Fitting an antibody to a helical site on a DUF4939 protein

A surface that mixes oily, polar and charged groups poses a chemical problem: a binder must cover the nonpolar parts without stripping water from polar groups and leaving them unpaired. Here that surface is a mostly helical site on a DUF4939 domain-containing protein from Cyprinoidei, and the binder is an antibody Fv. All structures and binding effects described here are computed, and none is measured.

Target sequence: MARPASFSGEAALCSGFLLQCSLYLEMQPHLFVTDRAKVSFIISLLSGRALQWAEALWTAQSPQIHSLEGFVKHFREVFGQSTTE

Starting antibody: VH: EVQLVESGGGVVQPGRSLRLSCAASEFTFSDYNMHWVRQAPGKGLEWVALIFFDGDKKYYADSVKGRFTISRDNSKNTLYLQMNSLRAEDTAVYYCARLVYYSPDYEEDRDVWGQGTTVTVSS VL: EIVMTQSPAFMSATPGDKVNISCKASQDVLHLVNWYQQKPGEAAIFIIQESKILLPGISPRFSGSGYGTDFTLTINNIESEDAAYYFCLQIFSSPWTFGGGTKVEIK

The two are predicted to dock like this:
């Protein structure tokens, strides 16, 4: 399966990016055994504003980087189509 | 209740060293990144340093880099700040802080600040 | 390092007023600005995360807004217990930097 394309923070692309990441992770469970490994993989695909956010999250609150479910939910809150004016 | 208690402050001459301690209680200390924040008399807050929960990564304000060392002993629930080559501008109240990145899914996490310990650097 | 400029440095308010405190970043920090309240002789209290998220247990009279470089903390129906210093903090990059603070007094 092809590696997902990088994500730089465009809200219209958020759901598709996360879906591609989810499918890629599911196809290779032996490489991504822990949530930390899965979260690290997603971060490795980030660029621009999305990468800047992930670096801040990593620095500010490391316990949340250990949960794929929590990370993805927060990711959607920041970059998804929720909460605009 | 979650508590942080700083100690080790005092009056010292420029160029000397001090080591601050912060005793943590009522939470799992080893799960959290920890910070030092200081406040000079009559001035605002200044972030000083950060250490990751496992002690692996450390970050410093430019004003203290190379002179201060943050460390932790998770077996003793204690955070430290070694302050070398102290200068008059380091005079401040030093706060130990657990600064968390709040998420609605992890609502149990809140910021916690100590009461502070005073460091005075003067001739 | 990123400079956070708060205004005003000092203000006086009457109970019931709506108060706005401004915080301006020297560069784009996304929404990554936190707000703190510090009463005299006490440690600071975390009140607003990421520009607008109200922390649990903090009065709903507090709210925040902003993105990029311009941020505002708003206190509706200000009460005497809100007399304090208020600080913004950018957490976009190290070193983290506080604004200079805004002292709010209640008449």
């Amino acid at each position: 399966m092809a590696r997902p394309a990088s994500f730089s923070g465009e809200a219209a692309l958020c759901s598709g990016f996360l879906l591609q990441c989810s499918l890629y992770l599911e196809m290779q469970p032996h490489l991504f055994v822990t949530d930390r490994a899965k979260v690290s993989f997603i971060i490795s695909l980030l660029s621009g504003r999305a990468l800047q956010w992930a670096e801040a999250l990593w620095t500010a609150q490391s316990p949340q980087i250990h949960s794929l479910e929590g990370f993805v939910k927060h990711f959607r809150e920041v970059f998804g189509q929720s909460t605009t004016e | 209740e979650v508590q942080l208690v700083e100690s080790g402050g005092g009056v010292v001459q420029p160029g000397r060293s001090l080591r601050l301690s912060c005793a943590a209680s009522e939470f799992t200390f080893s799960d959290y990144n920890m910070h030092w924040v200081r406040q000079a008399p009559g001035k605002g807050l200044e972030w000083v340093a950060l250490i990751f929960f496992d002690g692996d990564k450390k970050y410093y304000a430019d004003s203290v880099k190379g002179r201060f060392t943050i460390s932790r002993d998770n077996s003793k629930n204690t955070l430290y700040l070694q302050m070398n080559s102290l200068r008059a501008e380091d005079t401040a109240v030093y706060y130990c802080a657990r600064l968390v990145y709040y998420s609605p899914d992890y609502e149990e996490d809140r910021d916690v600040w100590g009461q502070g310990t005073t460091v005075t650097v003067s001739s | 390092e990123i400079v956070m400029t708060q205004s005003p440095a000092f203000m006086s308010a009457t109970p019931g007023d709506k108060v706005n405190i401004s915080c301006k970043a020297s560069q784009d920090v996304l929404h990554l600005v936190n707000w703190y309240q510090q009463k005299p002789g006490e440690a600071a209290i975390f009140i607003i995360q990421e520009s607008k998220i109200l922390l649990p247990g903090i009065s709903p009279r507090f709210s925040g807004s902003g993105y990029g470089t311009d941020f505002t903390l708003t206190i509706n129906n200000i009460e005497s217990e809100d007399a304090a210093y208020y600080f913004c903090l950018q957490i976009f990059s190290s070193p983290w930097t506080f604004g200079g603070g805004t002292k709010v007094e209640i008449k």

Antibody residues carry H: for the heavy chain or L: for the light, and target residues have no prefix. Numbering is sequential along each chain.

At the start, H:Phe52 rests against Trp58 and Thr59, L:Trp96 covers Thr59 and Ala60, and H:Asn33 hydrogen-bonds to the Thr59 backbone. The third heavy-chain loop and the first light-chain loop supply most of the other contacts.

Trial 1 puts tyrosine in place of H:Asn33 and isoleucine in place of L:Leu30. Predicted affinity decreases. The asparagine bonds to Thr59 and the leucine lies against Arg49 and Trp53, but the variant cannot be placed reliably. Tyrosine may be too long to reproduce that bond.

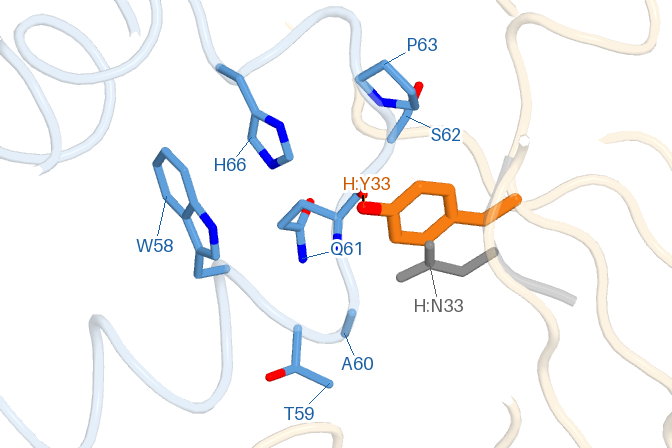
Tyrosine (new, orange) in place of H:Asn33 (old, gray), with target residues (blue) including Thr59, Ala60 and Gln61. In every panel, a dashed line is a polar contact in that particular model; only those that persist from model to model count as bonds in the text.

Trial 2 tests serine in place of H:Asn33 and glutamate in place of H:Tyr101. Predicted affinity decreases, and no dependable pose emerges. The tyrosine contacts Leu57, Ala60 and His74, a largely nonpolar patch where burying a charge could be costly. Serine may also fall short of Thr59.

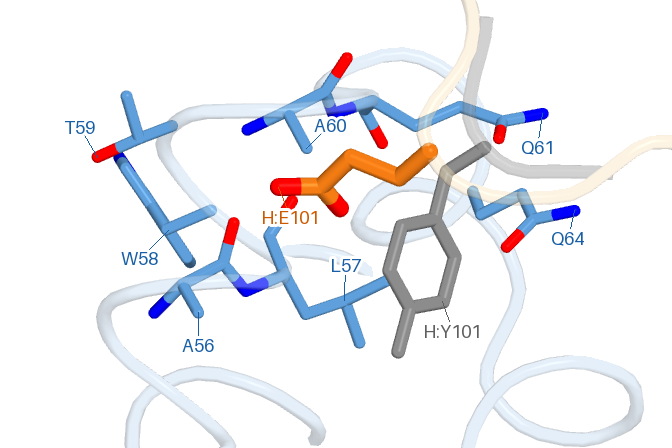
Glutamate in place of H:Tyr101, overlaid on the earlier pose near Leu57 and Ala60.

With tyrosine in place of H:Leu99 and asparagine in place of L:Trp96, trial 3 decreases predicted affinity. The new contacts are uncertain. Since the leucine only grazes Ala60, losing the broad tryptophan ring over Thr59 and Ala60 seems the likelier cause.

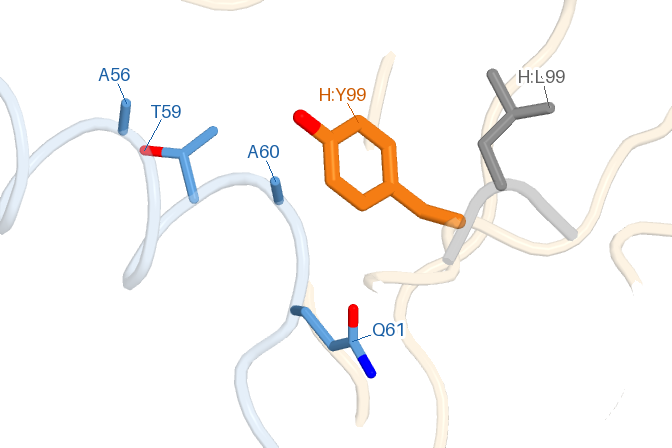
Tyrosine in place of H:Leu99, overlaid on the earlier pose near Ala60 and Gln61.

Trial 4 introduces asparagine in place of H:Leu99 and tryptophan in place of H:Asp105. Predicted affinity is essentially unchanged, so neither is kept. The aspartate's salt bridge to Lys73 gives way to ring packing against Glu69 and Lys73, while position 99 stays marginal. The antibody shifts, bringing H:Phe53 against Gln64, and the gains and losses may cancel.

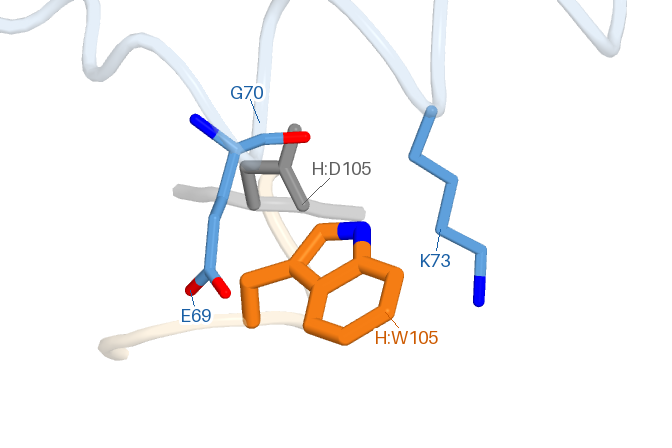
Tryptophan in place of H:Asp105 near Glu69 and Lys73, with the earlier antibody overlaid on the new pose.

In trial 5, tyrosine in place of H:Phe52 accompanies arginine in place of H:Tyr101. Predicted affinity decreases, with no trustworthy pose to inspect. Both changes add polarity where rings lie against the target, which may make these positions harder to bury.

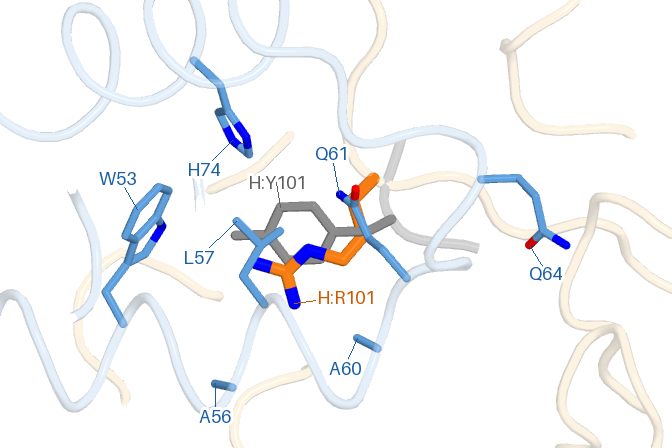
Arginine in place of H:Tyr101, with Leu57, Ala60 and His74.

Trial 6 puts histidine in place of H:Asp31 and phenylalanine in place of H:Leu99. Predicted affinity increases, making this the best design so far. The aspartate has no steady contact, whereas H:His31 bonds through its backbone to Gln61. The phenylalanine makes no lasting contact. Elsewhere, L:Asp28 gains packing and a backbone hydrogen bond with Arg49, while H:Tyr101 loses its packing against His74 and L:Trp96 against Ala60. The benefit may come indirectly, from how the loops settle.

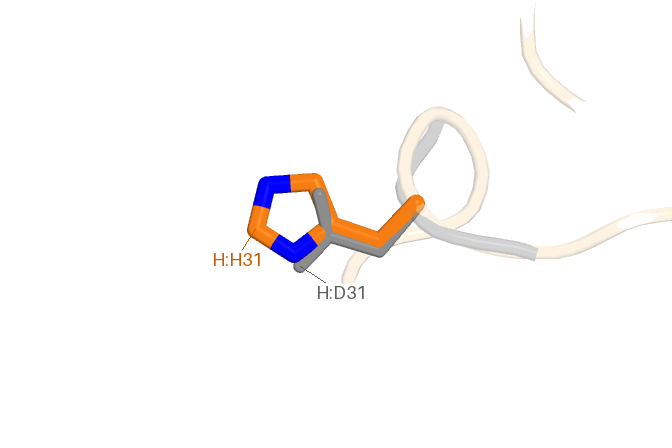
Histidine in place of H:Asp31, with the earlier antibody overlaid on the new pose.

Trial 7 adds tyrosine in place of H:Phe53 and histidine in place of L:Ser94. Predicted affinity decreases sharply. The original residues only brush Gln61 and Thr59, respectively, and the variant's placement is uncertain, so the contacts do not explain the loss.

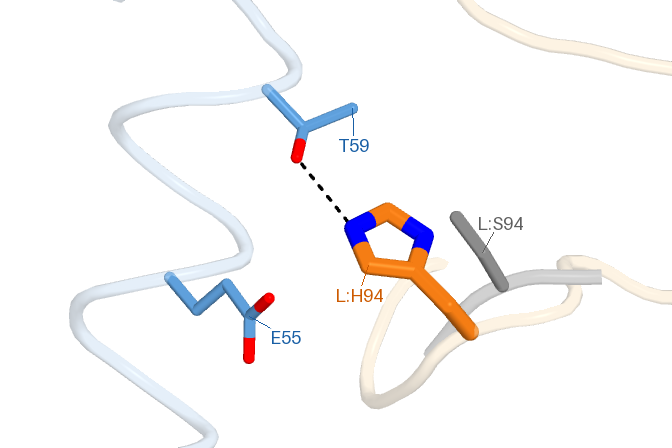
Histidine in place of L:Ser94, with Glu55 and Thr59.

Trial 8 combines glutamine in place of L:Asp28 with phenylalanine in place of L:His31, and predicted affinity decreases greatly. In the best design so far, the aspartate forms a salt bridge with Arg49, and the histidine skims Trp53, His74 and Val78. The new pose is unresolved, but neutral glutamine cannot preserve the charge pair, a plausible cost.

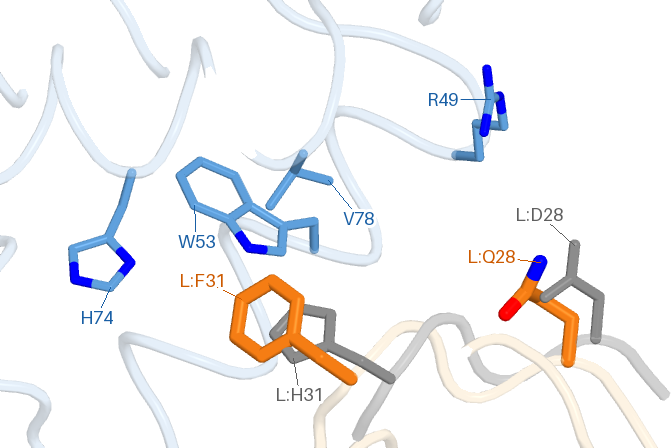
Glutamine in place of L:Asp28 and phenylalanine in place of L:His31, with Arg49, Trp53, His74 and Val78.

Trial 9 uses leucine in place of H:Phe52 and tyrosine in place of H:Phe53, both in the second heavy-chain loop. Predicted affinity decreases steeply, and the complex cannot be modelled with confidence. Leucine may fit Trp58 and Thr59 less well than a flat ring, although the tyrosine, shared with trial 7, is also suspect.

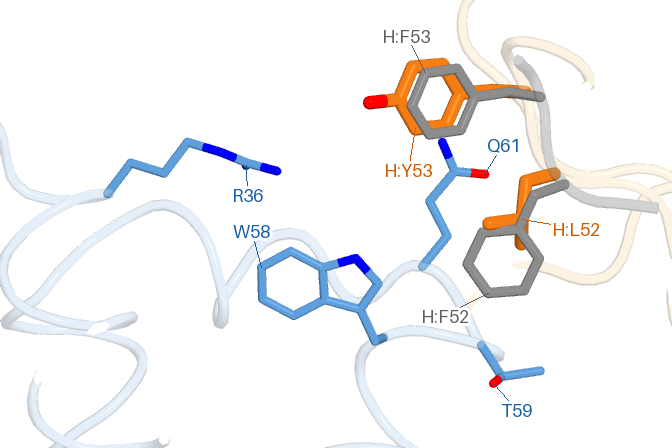
Leucine in place of H:Phe52 and tyrosine in place of H:Phe53, with Trp58, Thr59 and Gln61.

With tryptophan in place of H:Phe52 and valine in place of L:Ile91, trial 10 brings a large decrease in predicted affinity. No reliable pose results. The bigger ring may crowd Trp58 and Thr59, while valine shortens a side chain that only just reaches Ala56 and Ala60.

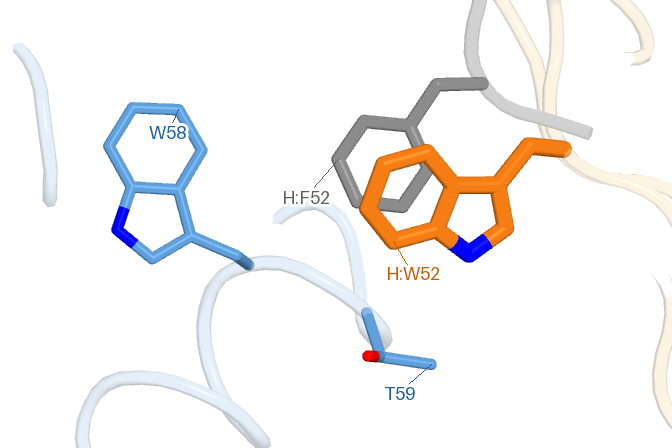
Tryptophan in place of H:Phe52, with Trp58 and Thr59.

Trial 11 tests leucine in place of H:Tyr101 and phenylalanine in place of L:Leu30. Predicted affinity increases, and both changes carry forward. Where L:Leu30 by now packs only against Trp53, phenylalanine spans Arg49, Trp53, Val78 and Phe79. H:Leu101 keeps Ala60 and Ser62 but gives up Leu57 and Pro63. L:Trp96 regains Ala60, and L:Asp28 loses its backbone bond to Arg49. Fuller coverage of the aromatic patch plausibly outweighs the losses, though neither change is tested alone.

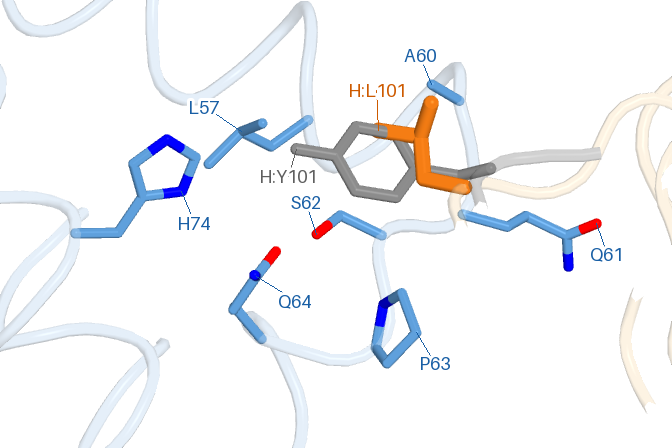
Leucine in place of H:Tyr101, with Leu57, Ala60, Ser62 and Pro63.

Trial 12 puts threonine in place of H:Val100 and tryptophan in place of L:Phe30. Predicted affinity decreases sharply. Tryptophan retains Arg49, Val78 and Phe79 but loses Trp53, suggesting that ring shape matters more than size. Threonine grazes Ala60 and Gln61 as valine does, though its hydroxyl could carry a separate cost.

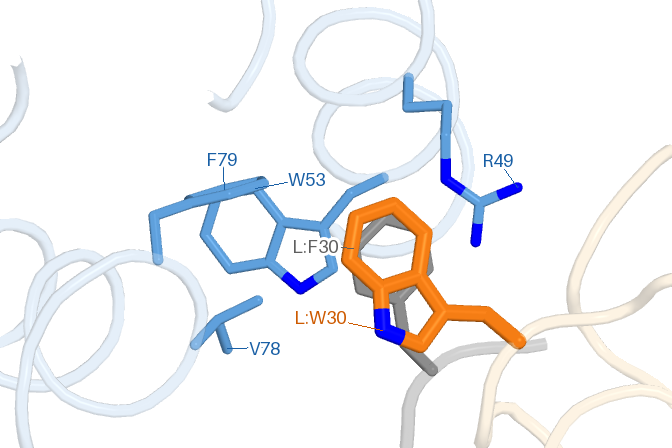
Tryptophan in place of L:Phe30, with Arg49, Trp53, Val78 and Phe79.

In trial 13, asparagine in place of H:Asp109 joins lysine in place of L:Ser94. Predicted affinity increases, and this becomes the best design so far. Serine hardly reaches Thr59, but the long, positive lysine lies along it, hydrogen-bonds to it and forms a salt bridge with Glu55. These contacts probably help, although the asparagine also gains light contact with Gln61 and Pro63. L:His31 loses a hydrogen bond to His74.

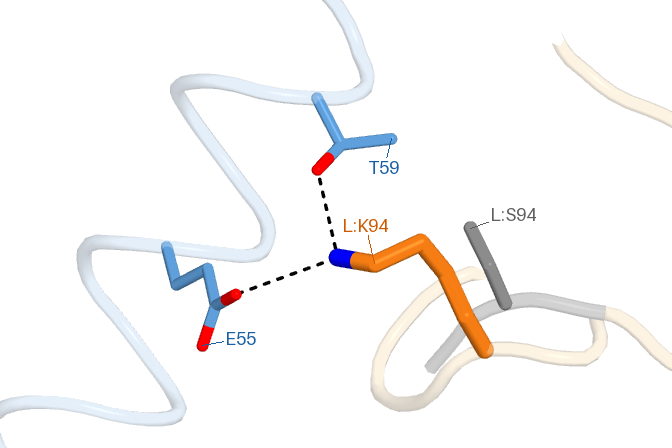
Lysine in place of L:Ser94, with Glu55 and Thr59.

Trial 14 introduces valine in place of L:Phe30 and glutamine in place of L:Lys94. Predicted affinity decreases greatly. Valine meets Arg49 and Gln52 but misses Trp53, Val78 and Phe79, and glutamine keeps none of the lysine's contacts. The antibody shifts, breaking the bonds from H:His31 and H:Asn33 to Gln61. New packing elsewhere against Leu57, Ser62 and Val78 apparently cannot compensate.

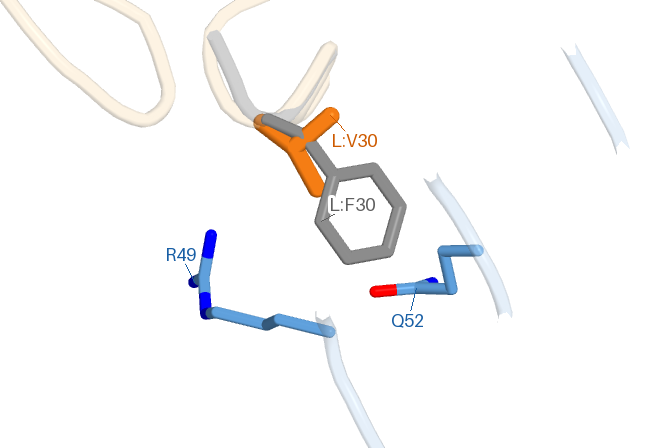
Valine in place of L:Phe30 near Arg49 and Gln52, with the earlier antibody overlaid on the new pose.

Trial 15 pairs proline in place of H:Val100 with threonine in place of L:Lys94. Predicted affinity decreases. Threonine loses Glu55 and Thr59, and proline loosens the contact with Gln61. Neighboring H:Leu101 loses its packing and its backbone-to-backbone bond with Ala60, perhaps because proline constrains the loop. New contacts from H:Leu50 to Thr59 and from H:Tyr102 to Pro63 and His66 seem insufficient to offset this.

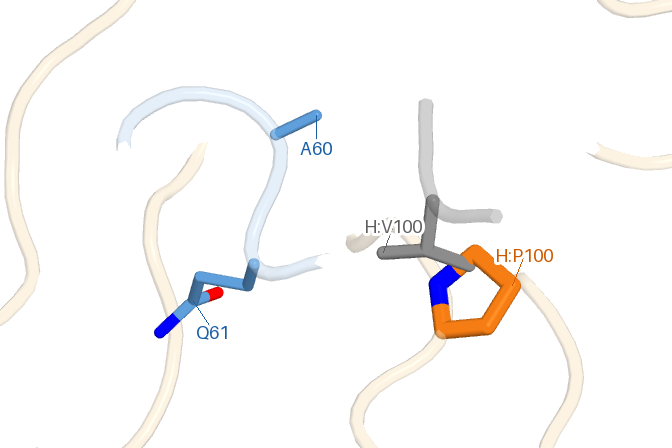
Proline in place of H:Val100, with Ala60 and Gln61.

The best design overall comes from trial 13 and carries H:His31, H:Phe99, H:Leu101, H:Asn109, L:Phe30 and L:Lys94. Its predicted affinity is far above that of the starting antibody, and its interface is modelled with moderate confidence.

Final antibody: VH: EVQLVESGGGVVQPGRSLRLSCAASEFTFSHYNMHWVRQAPGKGLEWVALIFFDGDKKYYADSVKGRFTISRDNSKNTLYLQMNSLRAEDTAVYYCARFVLYSPDYEENRDVWGQGTTVTVSS VL: EIVMTQSPAFMSATPGDKVNISCKASQDVFHLVNWYQQKPGEAAIFIIQESKILLPGISPRFSGSGYGTDFTLTINNIESEDAAYYFCLQIFSKPWTFGGGTKVEIK

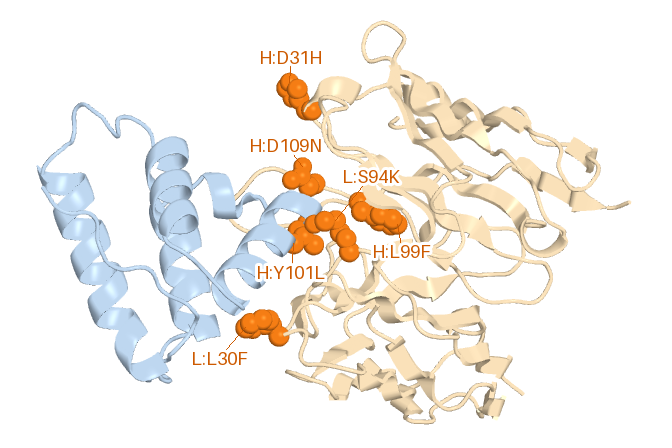
The final complex, with the target pale blue, the antibody pale orange and the changed side chains as orange spheres.

Because the changes come in pairs, preferences at single positions remain inferences. On the light chain, the predictions favor a phenyl ring at L:30 against Trp53, Val78 and Phe79, an acid at L:28 for Arg49, a long positive side chain at L:94 for Glu55, and tryptophan at L:96 over Thr59 and Ala60. On the heavy chain, they favor keeping H:Asn33 and H:Phe52 beside Thr59, an uncharged, hydrophobic side chain at H:101, and loops whose backbones can bond to Ala60 and Gln61. They argue against charge at H:101, tyrosine at H:53, proline or threonine at H:100, tryptophan or a small branched residue at L:30, and removing the salt bridge to either Arg49 or Glu55.